A tyrosine on a loop of the target, a gluconokinase from the sordariomyceta fungi, lies against two helices of a small binder. The binder's second helix runs on across a site of mixed charged, polar and nonpolar side chains. All structures and binding effects here are computed rather than measured, and may be mistaken.

Target: MLSYDNRPAMGQPSQTSAQTPTPTPIPIPIPIPTTSNHLPVASSATVPSTNMSRTNDQPPPTGHQHIFLITGPAGCGKSSIAAFIAESMNLPYIEGDEFHPQSNVEKMSRGIPLTDADRWDWLIALREEALRKISSGSQGVVVTCSALKRKYRDVIRVAPYYSHDLLVHFVYLHATEDVLVARVGARQNHYMSASMVHSQFGILEAPSSEETDVITVDVSGSLEEVEQDALQKIQLAIGQI

Starting binder, the first lead: QEEEEEELEEMVRGMTREDLEENIRDSFEWLQELLGEGKETFEEYSEQTKRNIDMTIVAIEIFKRRLKEVIEEEARQ

Predicted starting complex, target first:
Amino acid sequence: MLSYDNRPAMGQPSQTSAQTPTPTPIPIPIPIPTTSNHLPVASSATVPSTNMSRTNDQPPPTGHQHIFLITGPAGCGKSSIAAFIAESMNLPYIEGDEFHPQSNVEKMSRGIPLTDADRWDWLIALREEALRKISSGSQGVVVTCSALKRKYRDVIRVAPYYSHDLLVHFVYLHATEDVLVARVGARQNHYMSASMVHSQFGILEAPSSEETDVITVDVSGSLEEVEQDALQKIQLAIGQI
Amino acid sequence: QEEEEEELEEMVRGMTREDLEENIRDSFEWLQELLGEGKETFEEYSEQTKRNIDMTIVAIEIFKRRLKEVIEEEARQ
């Protein structure tokens, strides 16, 4: 569960209490993949497309493994949707923010910007944990990550280069700014404000048509409606329905 | 500001465990985005962004502290 670092000292904002180290997960080892025939597969972009072949009208068998990366702006419901999908499909769930290296956590707690290299270290660790779940025998894994810029999505997107049977699906929780403002404003016990939502849309790089591994889910409905829509679209994408 | 902190301290008293966990996750995601706008130091941010960063850090700590209290209360029941 989430550990809380409860310090008795009441630091003022400029002397942030975030100086105290917080517990973090043990860093994931970065081993070479578990097989000795670890070669980047030149066909990884084309092999996953066999599930989308028009000559195969039958649902694909369950022999493929799947990473479902749930993405979208803060406050859009990523964790709720991810938990629902993981439970419904009996898959492990990885909360992406828990995989930041301790150095990233310390920088952020002090208000120090993260570099692209810092973010790459985090995203690689997250990708490797997802791959570890697959190599441990899971047929898939559900992962949360905001991944608001394409360059960050690309770090995860290359996971199939390490496994011919692996497919990555970005489940993009699509909200207009107005919808997300209304959603956060309707939550009685939620910290995010309309101005915070506005700022996120200045950063967001929505998926483009070039990103063909994206499942878009409109989050304008009720949580239950969004959950069912997401699950149905995922099941269609992997041929289970 | 101290007033914003006091308001937040009062707001967390009404939060469930699930509320607190959601707020921690959402606030941490927001902090990552605030800190990702191509700056090398805190001092390069605008004054409004500096305030947003500082308050978000404080908010996360308030949520974490309250969450620990709630978990401990549940364990006693």

## Trial 1: E2F, N23D

Q: True or false: this variant is predicted to bind less tightly than the current lead.

A: False; predicted binding is roughly equal, and neither edit is kept. Binder position 2 makes no lasting contact either way. Asp23 hydrogen-bonds to target Asn189 but lacks Asn23's contacts with target His190 and Tyr191. New contacts in the shifted pose may compensate.

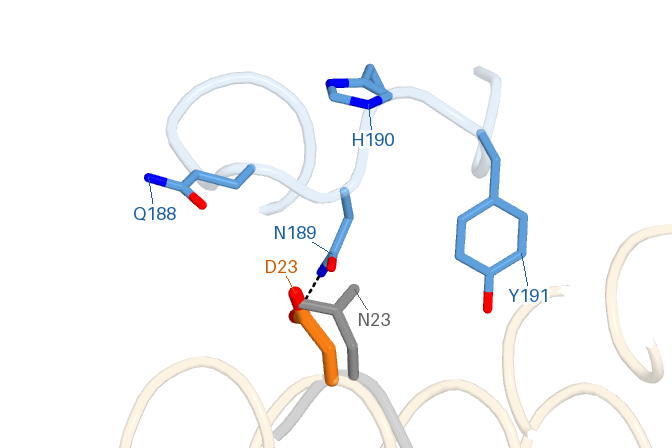
N23D near target Asn189, His190 and Tyr191, with the old side chain gray, the new one orange and target residues blue. Each close-up shows one of several predicted models, with close polar atoms joined by dashes; the discussion ignores those that don't recur across predictions.

## Trial 2: I57A

Q: True or false: I57A would boost predicted affinity.

A: False; predicted affinity falls sharply, so Ile57 stays. Isoleucine rests against target Ser109, whereas alanine only grazes it and neighboring Met108. The pose shifts, suggesting that bulk here helps seat the binder.

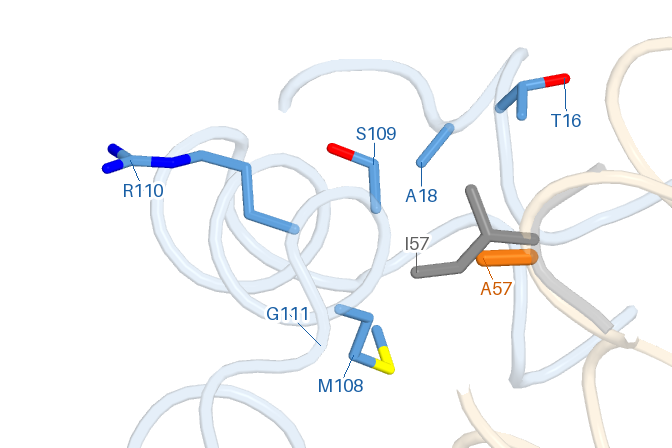
I57A near target Met108 and Ser109.

## Trial 3: F42L

Q: Does F42L weaken binding?

A: Yes, in the model, so it is dropped. Binder Phe42 brushes target Gly111 and Pro113; leucine brushes only Gly111, and the pose moves. Such faint contacts do not fully explain the loss.

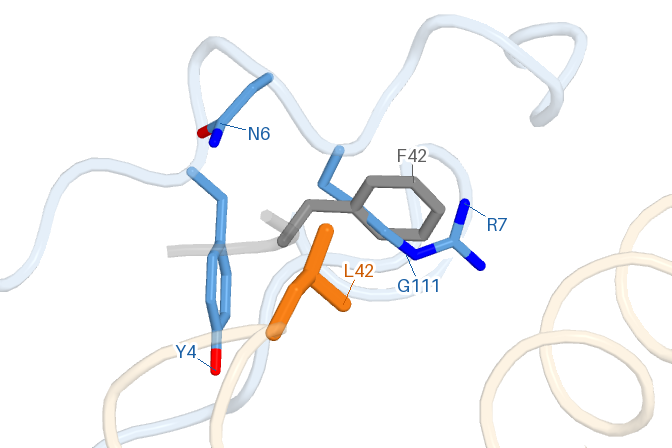
F42L near target Gly111.

## Trial 4: E33D

Q: How should E33D affect complex formation?

A: Complex formation is predicted to be favored, and this becomes the current lead. Binder Glu33 lies against target Leu148 and Gln200. Aspartate keeps the Leu148 contact and, in a shifted pose, hydrogen-bonds to target Ser146 and Gln200. Its shorter reach probably places the same charge better.

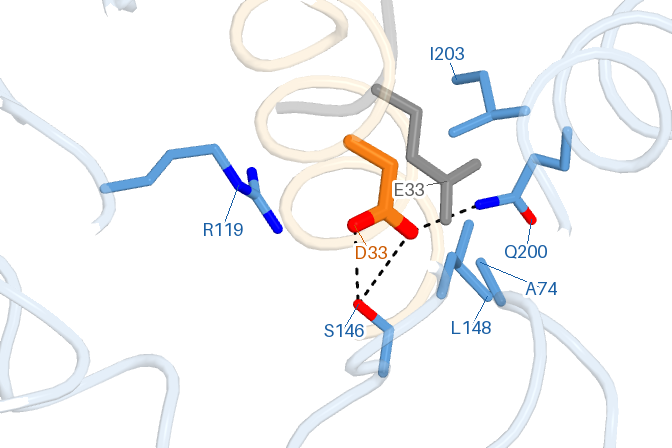
E33D among target Ser146, Leu148 and Gln200.

## Trial 5: F28Y, E29M, Q32A, A59N

Q: True or false: this variant is expected to bind less tightly than the current lead.

A: True; modelled binding is much weaker, and all are discarded. Met29 cannot form Glu29's salt bridge to target Lys78, and Ala32 loses Gln32's hydrogen bonds to target Asp97 and His100. Binder residue 28 trades target Asp97, His100 and Met108 for Val105, while residue 59 still touches target Tyr191. Lost polar pairing may matter, but no edit is isolated.

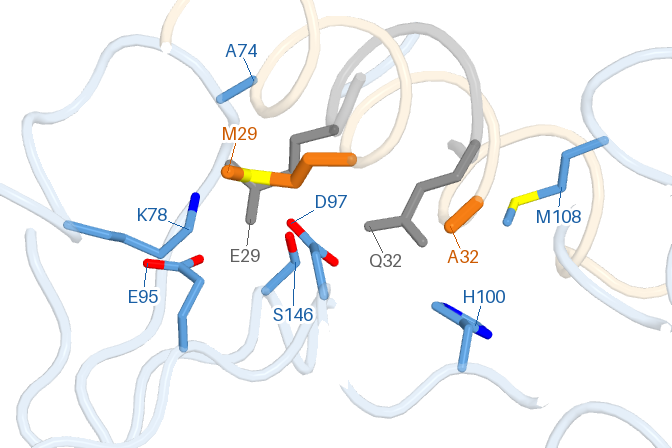
E29M and Q32A near target Lys78, Asp97 and His100.

## Trial 6: F63M

Q: True or false: F63M would raise computed affinity.

A: False; computed affinity drops, so Phe63 stays. Its ring sits against target Tyr191, which methionine hardly reaches. A flat, rigid ring probably suits this tyrosine better than a flexible chain.

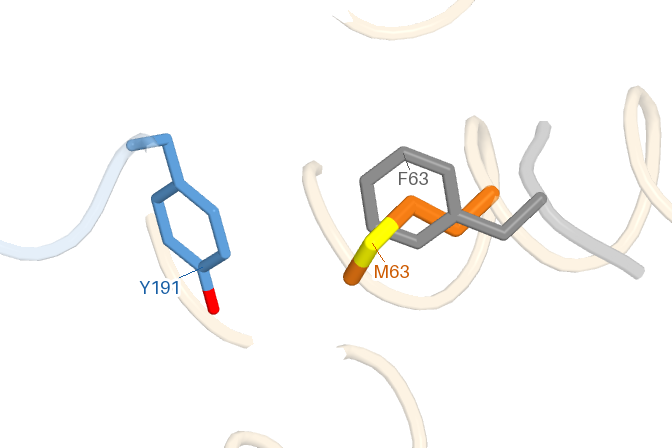
F63M beside target Tyr191.

## Trial 7: E29N, W30Y, L34E, N52D

Q: Do these edits weaken binding?

A: No, they are predicted to strengthen it, and all join the current lead. Binder Glu29 pairs with target Lys78 but sits near the like-charged Asp97; neutral Asn29 hydrogen-bonds to both, and to target Ser146. Glu34 replaces leucine's packing on target Ser199 and Ile203 with hydrogen bonds to Ser199 and Gln200. Tyr30 gives up tryptophan's hydrogen bonds but still covers target Met196 and Gln200. Asp52 preserves contacts with target Ser195 and Met196. Better polar matching plausibly helps, though the credit belongs to the set.

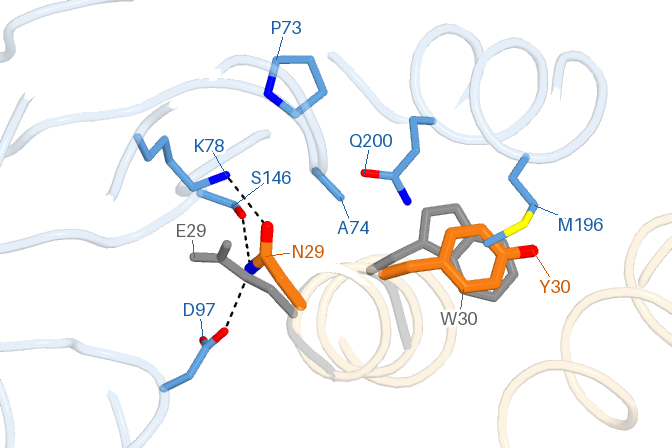
E29N and W30Y near target Lys78, Asp97, Met196 and Gln200, with the old binder laid onto the new pose.

## Trial 8: E37Q, T41A

Q: What do these edits do to complex formation?

A: They are predicted to favor it, and both enter the current lead. Glu37, in a binder loop, contacts target Leu148, Lys149 and Tyr152. Gln37 leaves Leu148, hydrogen-bonds to Lys149 and Tyr152, and reaches target Ile203. Ala41 loses threonine's faint touch on target Pro113. The amide, able to donate and accept hydrogen bonds, may fit better, but it is not tested alone.

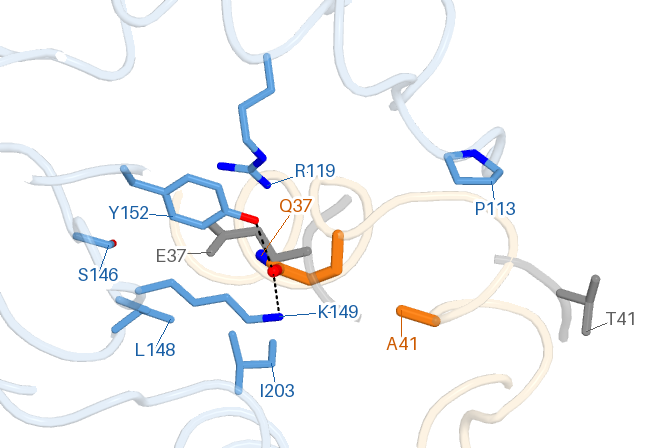
E37Q and T41A near target Pro113, Lys149, Tyr152 and Ile203.

## Trial 9: I24E

Q: True or false: the I24E variant binds less tightly in the model than the current lead.

A: False; predicted binding is about the same, and the edit is not adopted. Although on the binder's main contact helix, neither side chain steadily touches the target.

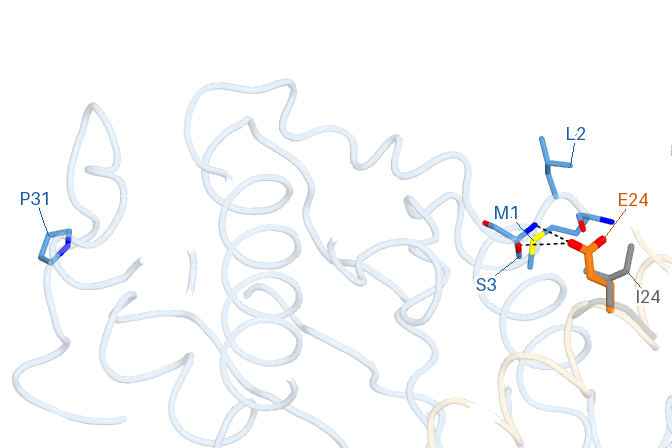
I24E with target Met1, Leu2, Ser3 and Pro31.

## Trial 10: E22V, R65N

Q: True or false: these edits would boost predicted affinity.

A: False; the prediction is far worse, and both are rejected. Binder Glu22 forms a salt bridge with target Arg187 and leans on His190, while binder Arg65 has no lasting target contact. Valine cannot supply that charge, a plausible cause. However, the variant cannot be reliably placed on the target, and R65N may contribute.

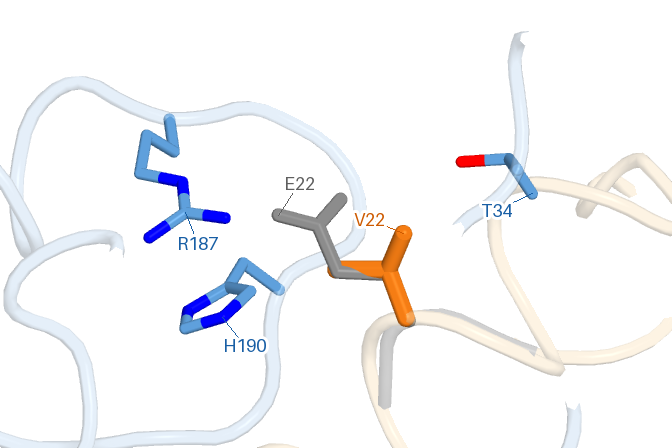
E22V near target Arg187 and His190, with the variant laid onto the earlier design's pose.

## Trial 11: E34L

Q: Does E34L weaken binding?

A: Yes, according to the prediction, so Glu34 stays. The restored leucine touches target Ile203 but cannot hydrogen-bond to Ser199 or Gln200. This lone reversal suggests that Glu34 contributes to the gain in trial 7.

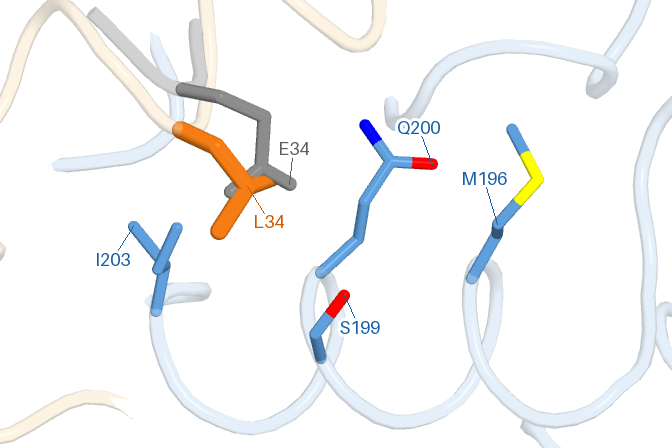
E34L near target Ser199, Gln200 and Ile203.

## Trial 12: E21D, N23H, Y30F, L35V

Q: Predict the effect of these edits on complex formation.

A: It is predicted to be strongly disfavored, and none is kept. Binder position 21 stays out of contact, while His23 and Phe30 retain their predecessors' partners. Val35 keeps target Met108, Pro113 and Leu114 but loses Gly111. Elsewhere, binder Asp19 lets go of target Asn189. These modest changes neither explain so large a drop nor single out an edit.

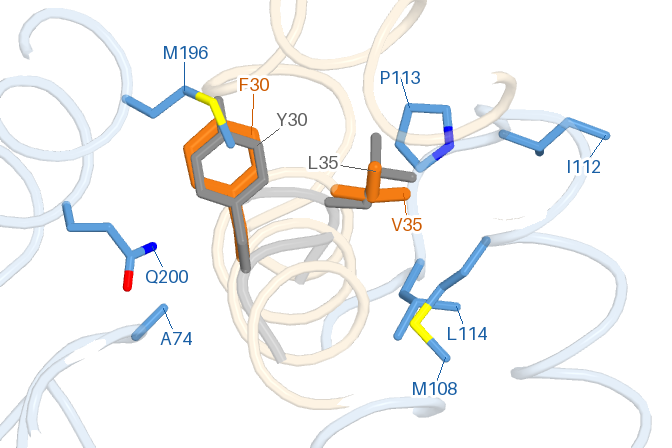
L35V and Y30F near target Met108, Pro113, Met196 and Gln200.

## Trial 13: I24V

Q: True or false: the I24V variant is predicted to bind less tightly than the current lead.

A: False; the two are modelled as roughly equal, and Ile24 remains. The smaller valine likewise has no steady target partner.

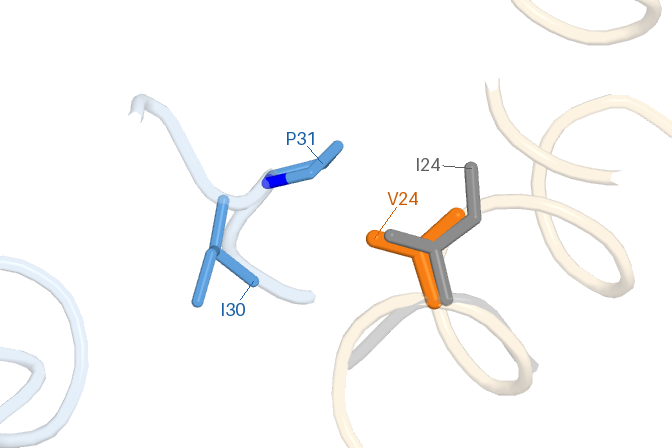
I24V with target Ile30 and Pro31.

## Trial 14: I24R

Q: True or false: I24R would increase expected affinity.

A: False; expected affinity stays level, and the lead is unchanged. Arginine finds no lasting partner either, so this binder position seems indifferent to charge.

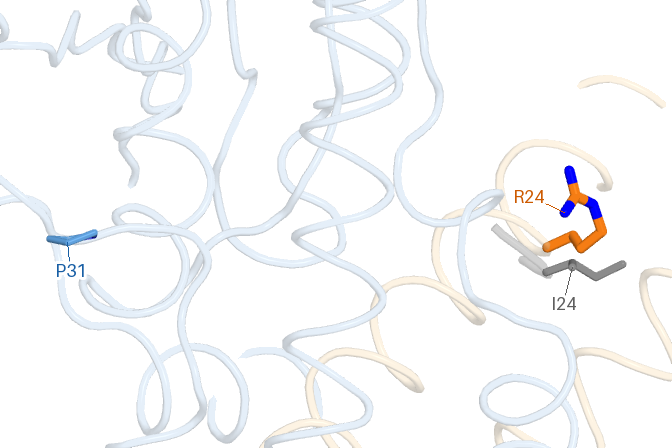
I24R with target Pro31.

## Trial 15: V58S

Q: Does V58S weaken binding?

A: No, predicted binding looks unaffected, and the edit is left out. Unlike neighboring binder Ile57, neither valine nor serine here stays in touch with the target.

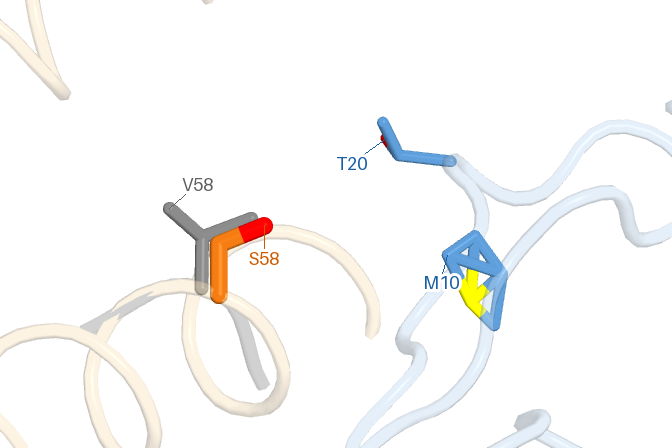
V58S with target Met10 and Thr20.

## What the target wants

The best design, from trial 8, carries E29N, W30Y, E33D, L34E, E37Q, T41A and N52D. It is predicted to bind far better than the start, with a confidently modelled interface.

Final binder: QEEEEEELEEMVRGMTREDLEENIRDSFNYLQDELGQGKEAFEEYSEQTKRDIDMTIVAIEIFKRRLKEVIEEEARQ

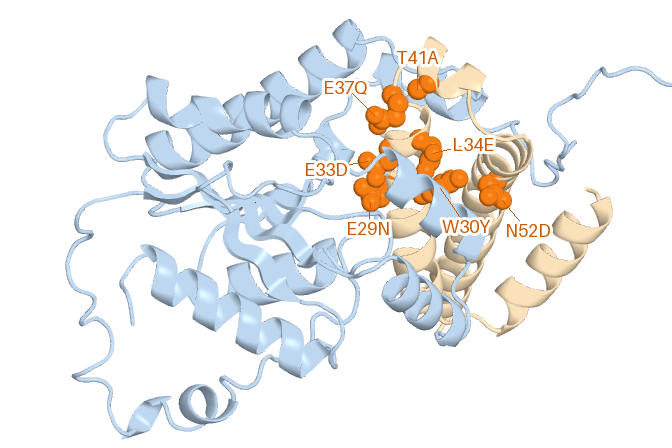
The final complex, with the target pale blue, the binder pale orange and side chains that differ from the start as orange spheres.

The predictions favor well-placed polar groups along the binder's second helix: a short acid at 33 for target Ser146 and Gln200, and glutamate at 34 for target Ser199 and Gln200. Grouped edits give less certain support to amides at 29, by target Lys78 and Asp97, and at 37, by target Lys149 and Tyr152, and to keeping an acid at 22 for target Arg187.

Around these, the predictions favor bulk: binder Phe63 against target Tyr191, Ile57 against target Ser109, and Phe42 by target Pro113. They count against shrinking these side chains, removing their rings or putting leucine at 34. Binder positions 24 and 58 tolerate the substitutions tried, but offer no predicted gain.